The target was urease accessory protein UreD from Actinomycetes: MELRDAYPMGAGIRSWRRTLRLDRGDPAAVVVTDAWELADPGRVDLRLLAAAPVEVVAPGLLHAGGLAIRYDPALLTPAVEAVPLDDDELARVWGPALYRVTLSGQALVASHTLTAGRLLSR

The starting nanobody, numbered sequentially like the target, was: QVQLQESGGGLVQAGGSLRLSCAASGTTLSNNAMGWYRQAPGKEREFVAAINAKGETLYADSVKGRFTISRDNAKNTVYLQMNSLKPEDTAVYYCAVAIKRRGTNTYKPYWGQGTQVTVSS

Predicted structure:
């Protein structure tokens, strides 16, 4: 799964800092923290690509295959869409589709933490 | 217009029990993923429990074995049964639902106003 960010077109960004951390706990997790300040009101998009179908299990919690993804549902709203793979080489590696998650919000100044970790039983 | 209303909060001694309710209007809860979150003073809001449309449940480690989420589809209500309460369970408890907007891929969250749970030692 790719934990990358995509910015909305035309946003006036005063500052943006991203910190990535591997938490070697049990279960291990990738922790991504974004802190931003916009010059003007606008939309912020954080985007992820998953290799498995994405289920919205609850506000703030997504499942993608055996992966649990936590985000702040008071700050961001998820959208999930399938992205078909027409290239045979990509499809042999990734399957017939990837699944894009877009987490969108409008906060002018915010700090957001996304956590992606393996589902361990239950 | 989707509205969520929590009830059942209050003051209870450690070791006691409370049942929180979240009644919904403007949507059918049986088709949607529902969750409970809580926020203690000076702390960030944290996940407590969830139930999806298939009835599958998920719990935070800190409450597993003590709390039970359930749904009554006839009453369009989700419950959180909280047993063996501890002082660290003291928080404002929020229910929330994620609803897919028709014609979009977006899941919009709707939140209740919260209900206070206070656990005295």
């Amino acid at each position: 799964m790719e934990l990358r960010d995509a910015y909305p077109m035309g946003a006036g960004i005063r500052s943006w800092r991203r910190t990535l951390r591997l938490d070697r706990g049990d279960p291990a997790a990738v922790v991504v923290t974004d802190a931003w300040e916009l010059a003007d009101p606008g939309r912020v998009d954080l985007r992820l690509l998953a290799a498995a179908p994405v289920e919205v299990v609850a506000p703030g919690l997504l499942h993608a295959g055996g992966l649990a993804i936590r985000y702040d549902p008071a700050l961001l709203t998820p959208a999930v869409e399938a992205v078909p793979l027409d290239d045979d080489e990509l499809a042999r590696v990734w399957g017939p589709a990837l699944y894009r998650v877009t987490l969108s919000g409008q906060a002018l100044v915010a700090s957001h933490t996304l956590t992606a970790g393996r589902l361990l039983s239950r | 217009q989707v509205q969520l209303q929590e009830s059942g909060g209050g003051l209870v001694q450690a070791g006691g029990s409370l049942r929180l309710s979240c009644a919904a209007s403007g949507t059918t809860l049986s088709n949607n993923a529902m969750g409970w979150y809580r926020q203690a003073p000076g702390k960030e809001r944290e996940f407590v429990a969830a139930i999806n449309a298939k009835g599958e449940t998920l719990y935070a480690d800190s409450v597993k074995g003590r709390f039970t989420i359930s749904r009554d589809n006839a009453k369009n209500t989700v419950y959180l049964q909280m047993n063996s309460l501890k002082p660290e369970d003291t928080a404002v408890y929020y229910c929330a639902v994620a609803i897919k907007r028709r014609g979009t891929n977006t899941y919009k969250p709707y939140w209740g106003q919260g209900t206070q749970v206070t656990v005295s030692s």

All structures and binding effects here were computed rather than measured, so experiments might disagree.

## Round 1: A33M and T106I

The prediction was that A33M with T106I weakened binding. In the binder's CDR1, A33 had rested against target V57, while T106 in CDR3 had only grazed target T77, P78 and A79. The variant could not be placed reliably. Methionine may have crowded V57, but neither substitution was tested alone.

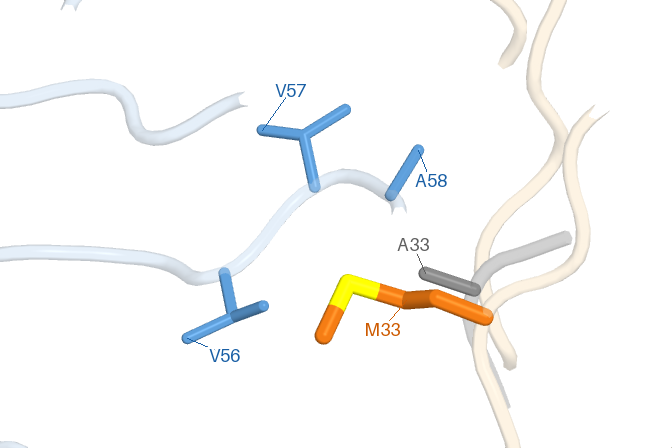
A33M beside target V56, V57 and A58, with the old side chain gray, the new one orange and target residues blue. Each close-up shows one of several predicted models, with close polar atoms joined by dashes; a bond that most other predictions lack is treated as absent in the text.

## Round 2: A33L and N52P

Consider A33L with N52P. Relative to the parent, still the starting design, predicted affinity was lowered. No dependable complex emerged. Leucine added bulk beside target V57, and proline could not supply the hydrogen bond that N52, in the binder's CDR2, had made to target E55. Either could have mattered.

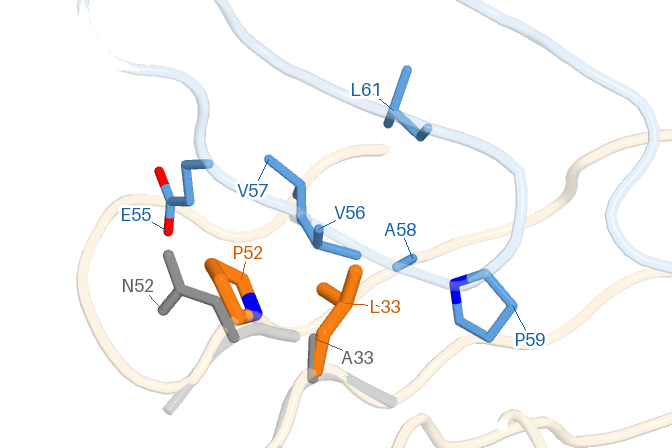
A33L and N52P laid onto the parent's pose, near target E55, V57 and L61.

## Round 3: N52S and L58F

The modeled complex suggested that N52S with L58F tightened binding, and this variant became the parent. Binder position 52 traded its hydrogen bond to target E55 for packing against V57. Binder L58 had touched target L61, whereas phenylalanine reached V57, L61 and H63. A broad ring plausibly suited this largely nonpolar strand surface, although the credit belonged to the pair.

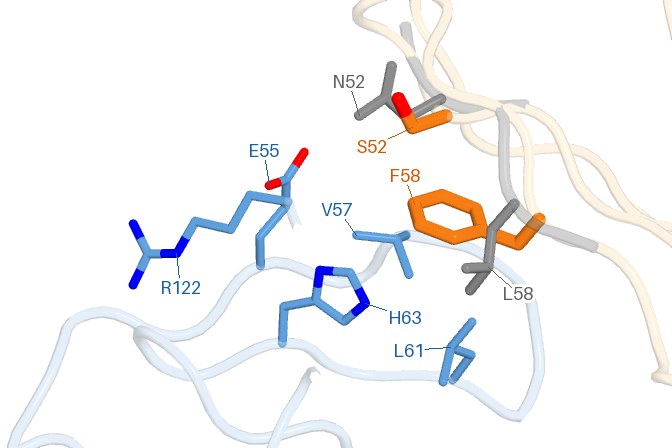
L58F and N52S with target E55, V57, L61 and H63.

## Round 4: T106R

Against the target, the T106R variant was predicted to perform worse than the parent. Where threonine had made only glancing contact, arginine leaned on target A79, and binder Y107 gained packing against target P78. But the new positive charge sat near target R43, and repulsion may have offset those gains.

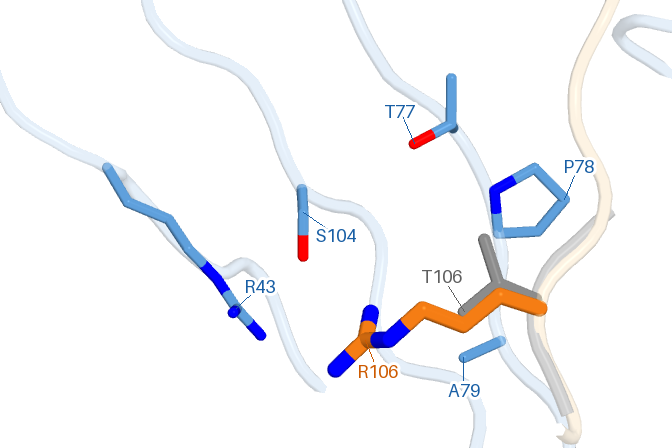
T106R with target R43, T77, P78 and A79.

## Round 5: G35H and I51R

With G35H and I51R in place, the target was expected to be held far more weakly. Binder G35 had just brushed target P59, and binder I51 had just brushed target V57. There was no trustworthy structure to inspect. Histidine may have lacked room, or arginine may have disturbed a position that usually faces a nanobody's core.

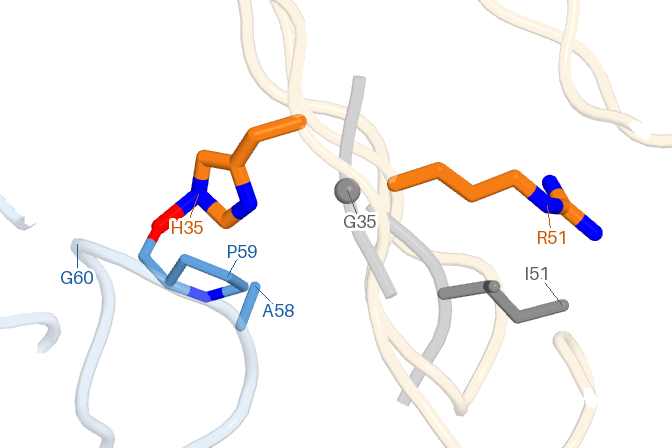
G35H and I51R, with target A58, P59 and G60.

## Round 6: I51Q and A98F

Applied to the parent, I51Q with A98F strongly disfavored predicted binding. Binder I51 had hardly met the target, but A98 in CDR3 had sat directly against target P59. The variant's placement was uncertain, so a ring too large for that spot was only one possibility, and the loss of a hydrophobic side chain at 51 was another.

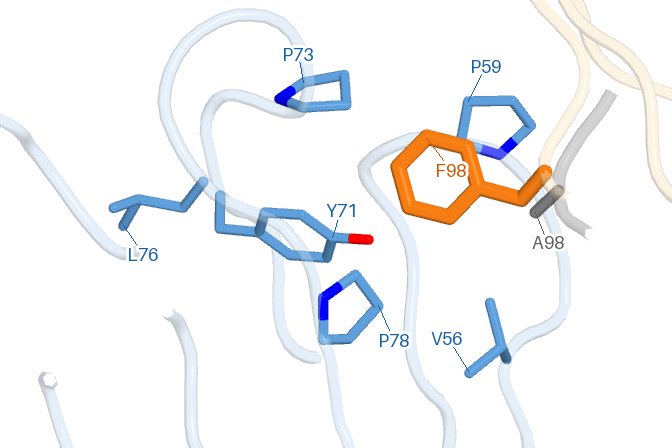
A98F among target V56, P59, Y71, P73, L76 and P78.

## Round 7: N105V

The computed verdict was that N105V strengthened binding, and it was carried forward. This CDR3 position kept its backbone hydrogen bond with target V80, while its packing shifted from V80 to the flanking A79 and E81. Valine favors extended backbones, which may have suited pairing with the target strand.

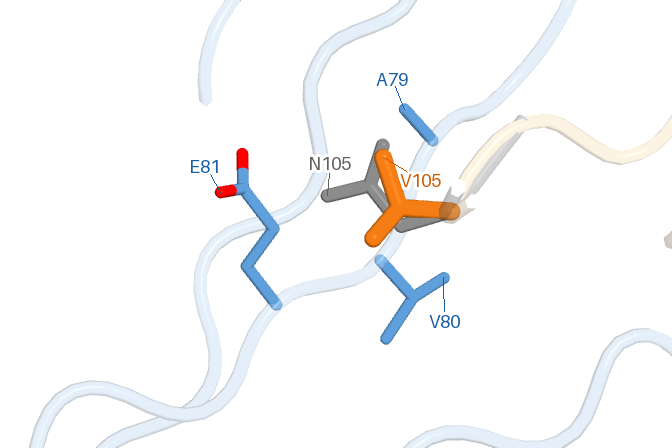
N105V alongside target A79, V80 and E81.

## Round 8: M34N and E56R

Take M34N with E56R. Relative to the parent, modeled affinity fell. Binder E56 had sat near the like charge of target E55, and arginine turned that encounter into a salt bridge. Meanwhile, binder position 34 went from skimming target V57 and A58 to skimming V57 alone. Those contacts did not explain the loss. Perhaps replacing a typically buried methionine with a polar residue unsettled CDR1.

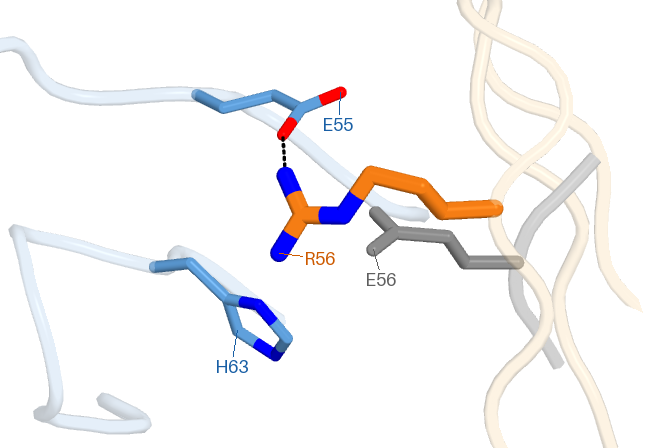
E56R with target E55 and H63.

## Round 9: T106R alongside V105

The modeled complex suggested that T106R, now on the parent carrying V105, loosened binding. This time arginine lay against target T77, and binder Y107 lost its packing on target V80. No close approach to target R43 appeared, so that repulsion could not readily explain both arginine results. A long side chain may simply have fitted this stretch poorly.

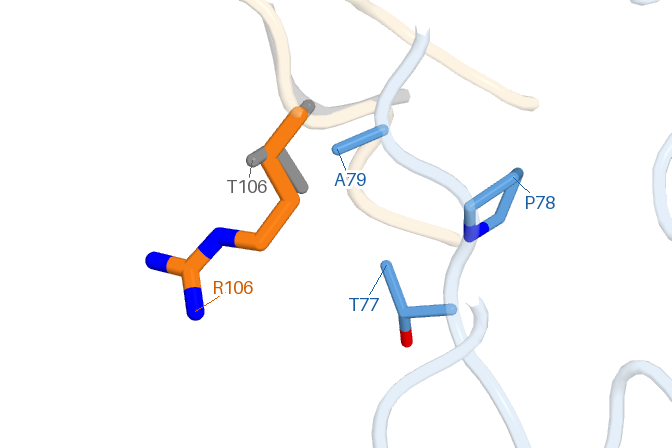
T106R beside target T77, P78 and A79.

## Round 10: A33Y

In the predictions, the A33Y variant performed far worse than the parent. Alanine's methyl group had fitted against target V57, whereas tyrosine yielded no convincing complex. Because this substitution came alone, it pointed to limited space at binder position 33, in keeping with the earlier methionine and leucine variants.

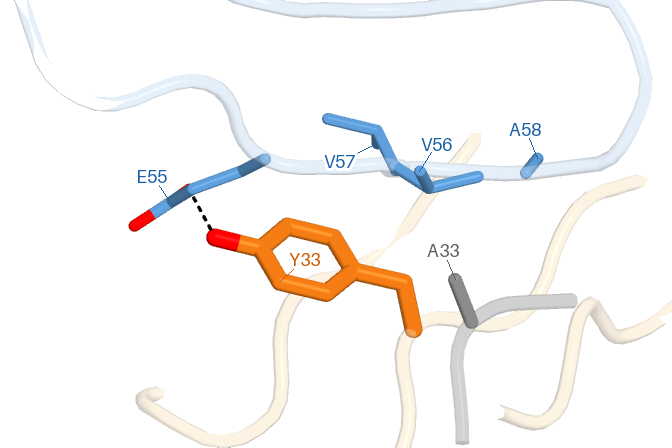
A33Y near target E55, V56, V57 and A58.

## Round 11: Y59A and T106Y

Had Y59A and T106Y been adopted, the predicted hold on the target would have been weaker. Binder position 59 made no consistent contact before or after. Tyrosine at 106 settled against target T77 and A79, which threonine had only grazed. The contacts left the loss unexplained, but again a variant with more packing at 106 brought no benefit.

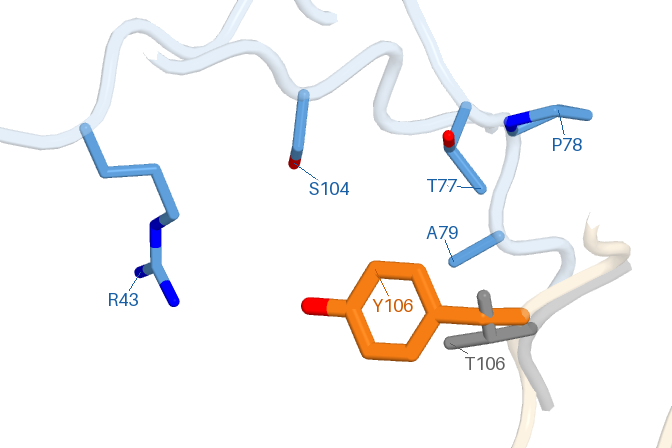
T106Y with target R43, T77, P78 and A79.

## Round 12: Y107V

Applied to the parent, Y107V sharply disfavored modeled binding. Binder Y107 had spanned target V56, P78 and V80. Valine kept the backbone hydrogen bond with P78 but packed only against V56. Binder E56 also lost its unfavorable proximity to target E55, without rescuing the variant. The likely lesson was that backbone pairing was not enough, and this hydrophobic patch needed the ring's reach.

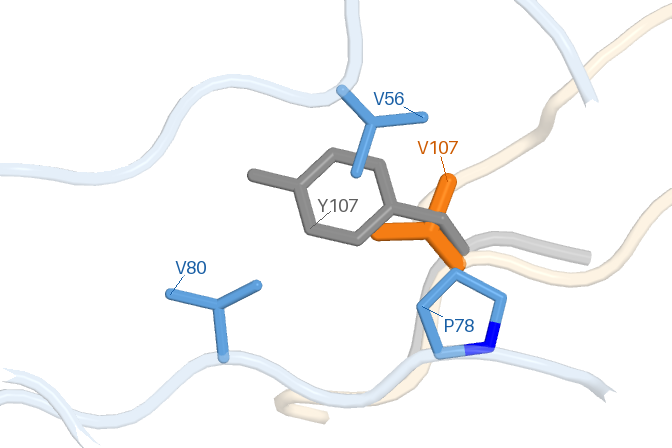
Y107V facing target V56, P78 and V80.

## Round 13: I51M and Y107D

The prediction was that I51M with Y107D greatly weakened binding. No reliable arrangement was found. Binder I51 had been marginal to the interface, whereas aspartate replaced the ring covering target V56, P78 and V80 with a short, charged group. Given the valine result, Y107D was the likelier cause, though it was not isolated.

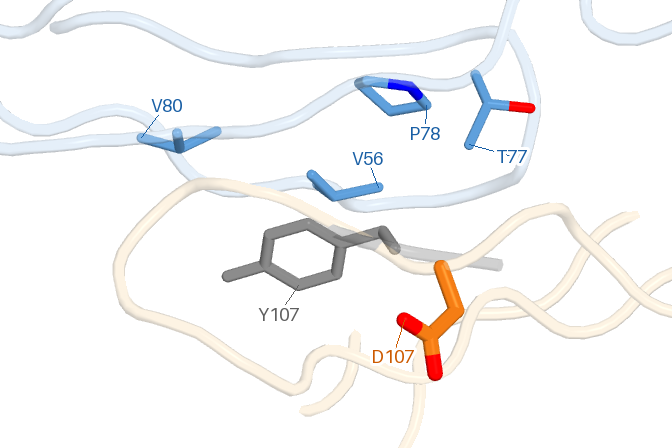
Y107D laid onto the parent's pose, with target V56, T77, P78 and V80.

## Round 14: Y59E and V105Q

Consider Y59E with V105Q. Compared with the parent, computed affinity dropped. Glutamine preserved the backbone hydrogen bond with target V80 but lost valine's packing against A79 and E81. That may have been the cost, although binder position 59, still without a lasting target contact, could have acted indirectly.

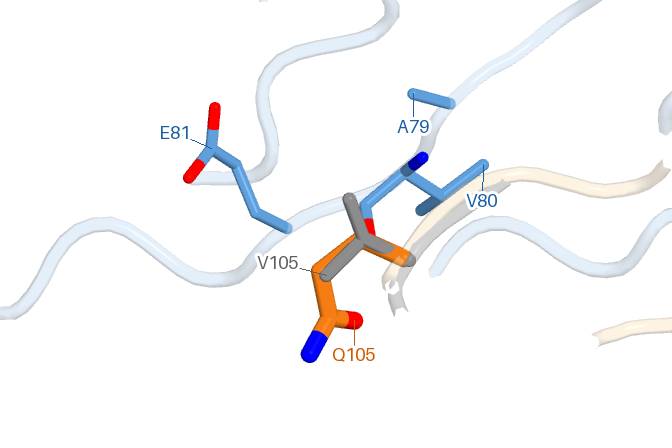
V105Q alongside target A79, V80 and E81.

## Round 15: T57F and Y107R

Modeling suggested that T57F with Y107R left binding far looser than the parent's. Binder T57 had made no stable contact, and the variant could not be positioned with confidence. Arginine had length, but its charge was probably a poor match for target V56, P78 and V80. That reading agreed with the other replacements of binder Y107, without clearing T57F.

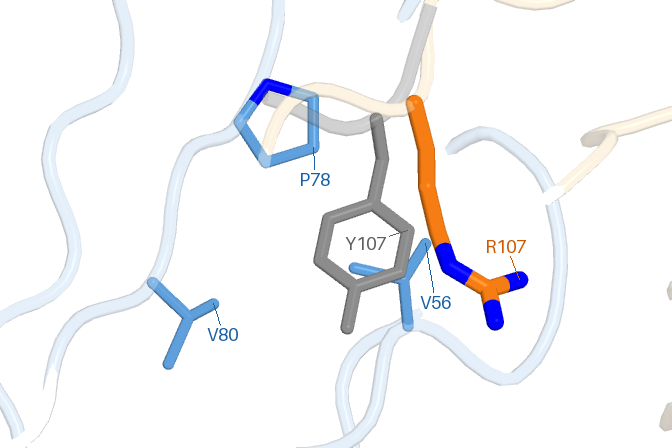
Y107R with target V56, P78 and V80.

## Round 16: I51L

Against the target, the I51L variant was predicted to perform on par with the parent, which was retained. Both side chains made only faint contact with target V57. Binder position 51 apparently tolerated a similar hydrophobic residue while contributing little directly to the interface.

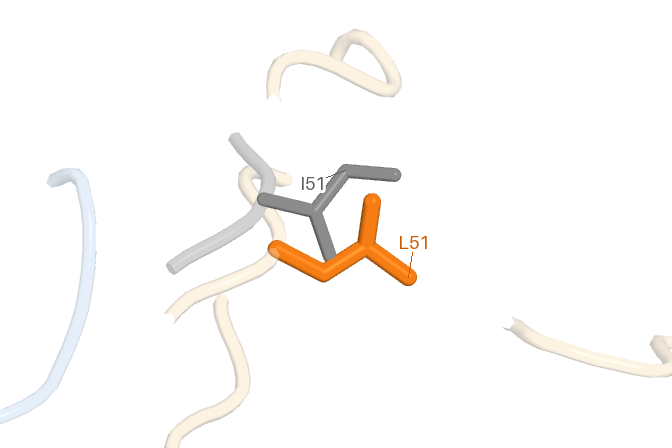
I51L, with no target residue close enough to be drawn.

## Round 17: A33G and V105N

With A33G and V105N adopted, the target was expected to be held more tightly, and this variant became the parent. Glycine gave up alanine's packing on target V57, but new hydrogen bonds appeared nearby. The backbone of binder M34 paired with that of target V57, the backbone of binder A53 bonded to target E55, and binder E56 bonded to target H63. Binder Y37 lost its packing against target P73.

V105N restored the original asparagine, which packed on target V80 and kept the backbone bond. The variant thus differed from the round 3 design only by A33G, yet it outranked that design's improved successor. This pointed to glycine, whose missing methyl group probably let the backbones approach each other.

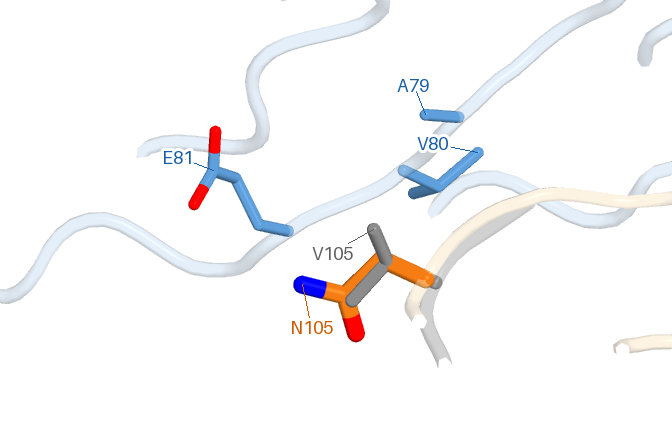
V105N alongside target A79, V80 and E81.

## Round 18: E56R

Applied to the new parent, E56R was predicted to be binding-neutral, and it was not kept. Arginine removed the like-charge pairing with target E55 and exchanged a hydrogen bond to target H63 for packing against it. Binder K64 also gained contact with target R122. The salt bridge from round 8 did not recur, and the gains and losses may have canceled.

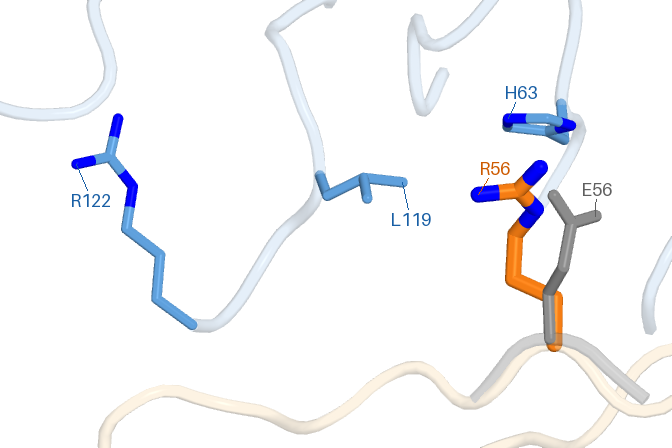
E56R with target H63, L119 and R122.

## What the target favored

The best design came from round 17 and carried A33G, N52S and L58F. It was predicted to bind far better than the start, with moderate confidence in its modeled interface.

Its sequence was: QVQLQESGGGLVQAGGSLRLSCAASGTTLSNNGMGWYRQAPGKEREFVAAISAKGETFYADSVKGRFTISRDNAKNTVYLQMNSLKPEDTAVYYCAVAIKRRGTNTYKPYWGQGTQVTVSS

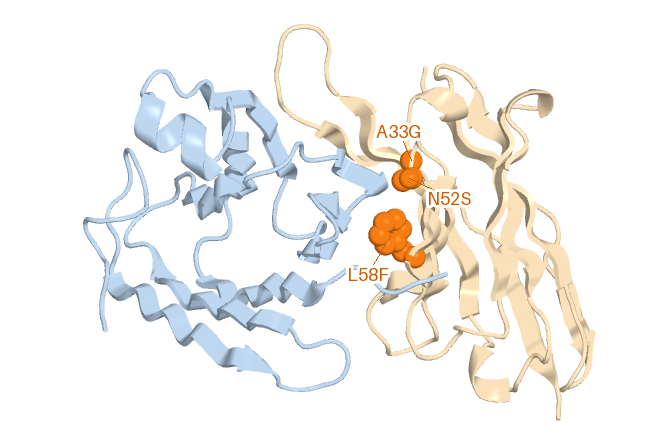
The whole final complex, with the target pale blue, the binder pale orange and side chains that differ from the start as orange spheres.

The predictions favored backbone pairing with the target's strands, supported by aromatic packing. Binder Y107 covered target V56 and V80 while bonding to the backbone of P78, and every variant lacking that ring fared far worse. Binder F58, introduced together with the small S52, covered target V57, L61, H63 and L119, and binder F47 met target L61 and R70. Target P59 was surrounded by binder A96, A98, P109 and W111, with binder Y37 bonding to its backbone.

Elsewhere, the predictions favored restraint. Glycine did best at binder position 33, apparently by making room for backbone contact. Asparagine and valine both served at 105, with valine ahead in the only direct comparison, and a positive charge at 56 brought no clear gain. The binder changes to avoid were bulk at 33, arginine at 106 and small or charged replacements at 107. On the weaker evidence of paired substitutions, the predictions also favored keeping 35 and 98 small, and 34 and 51 hydrophobic.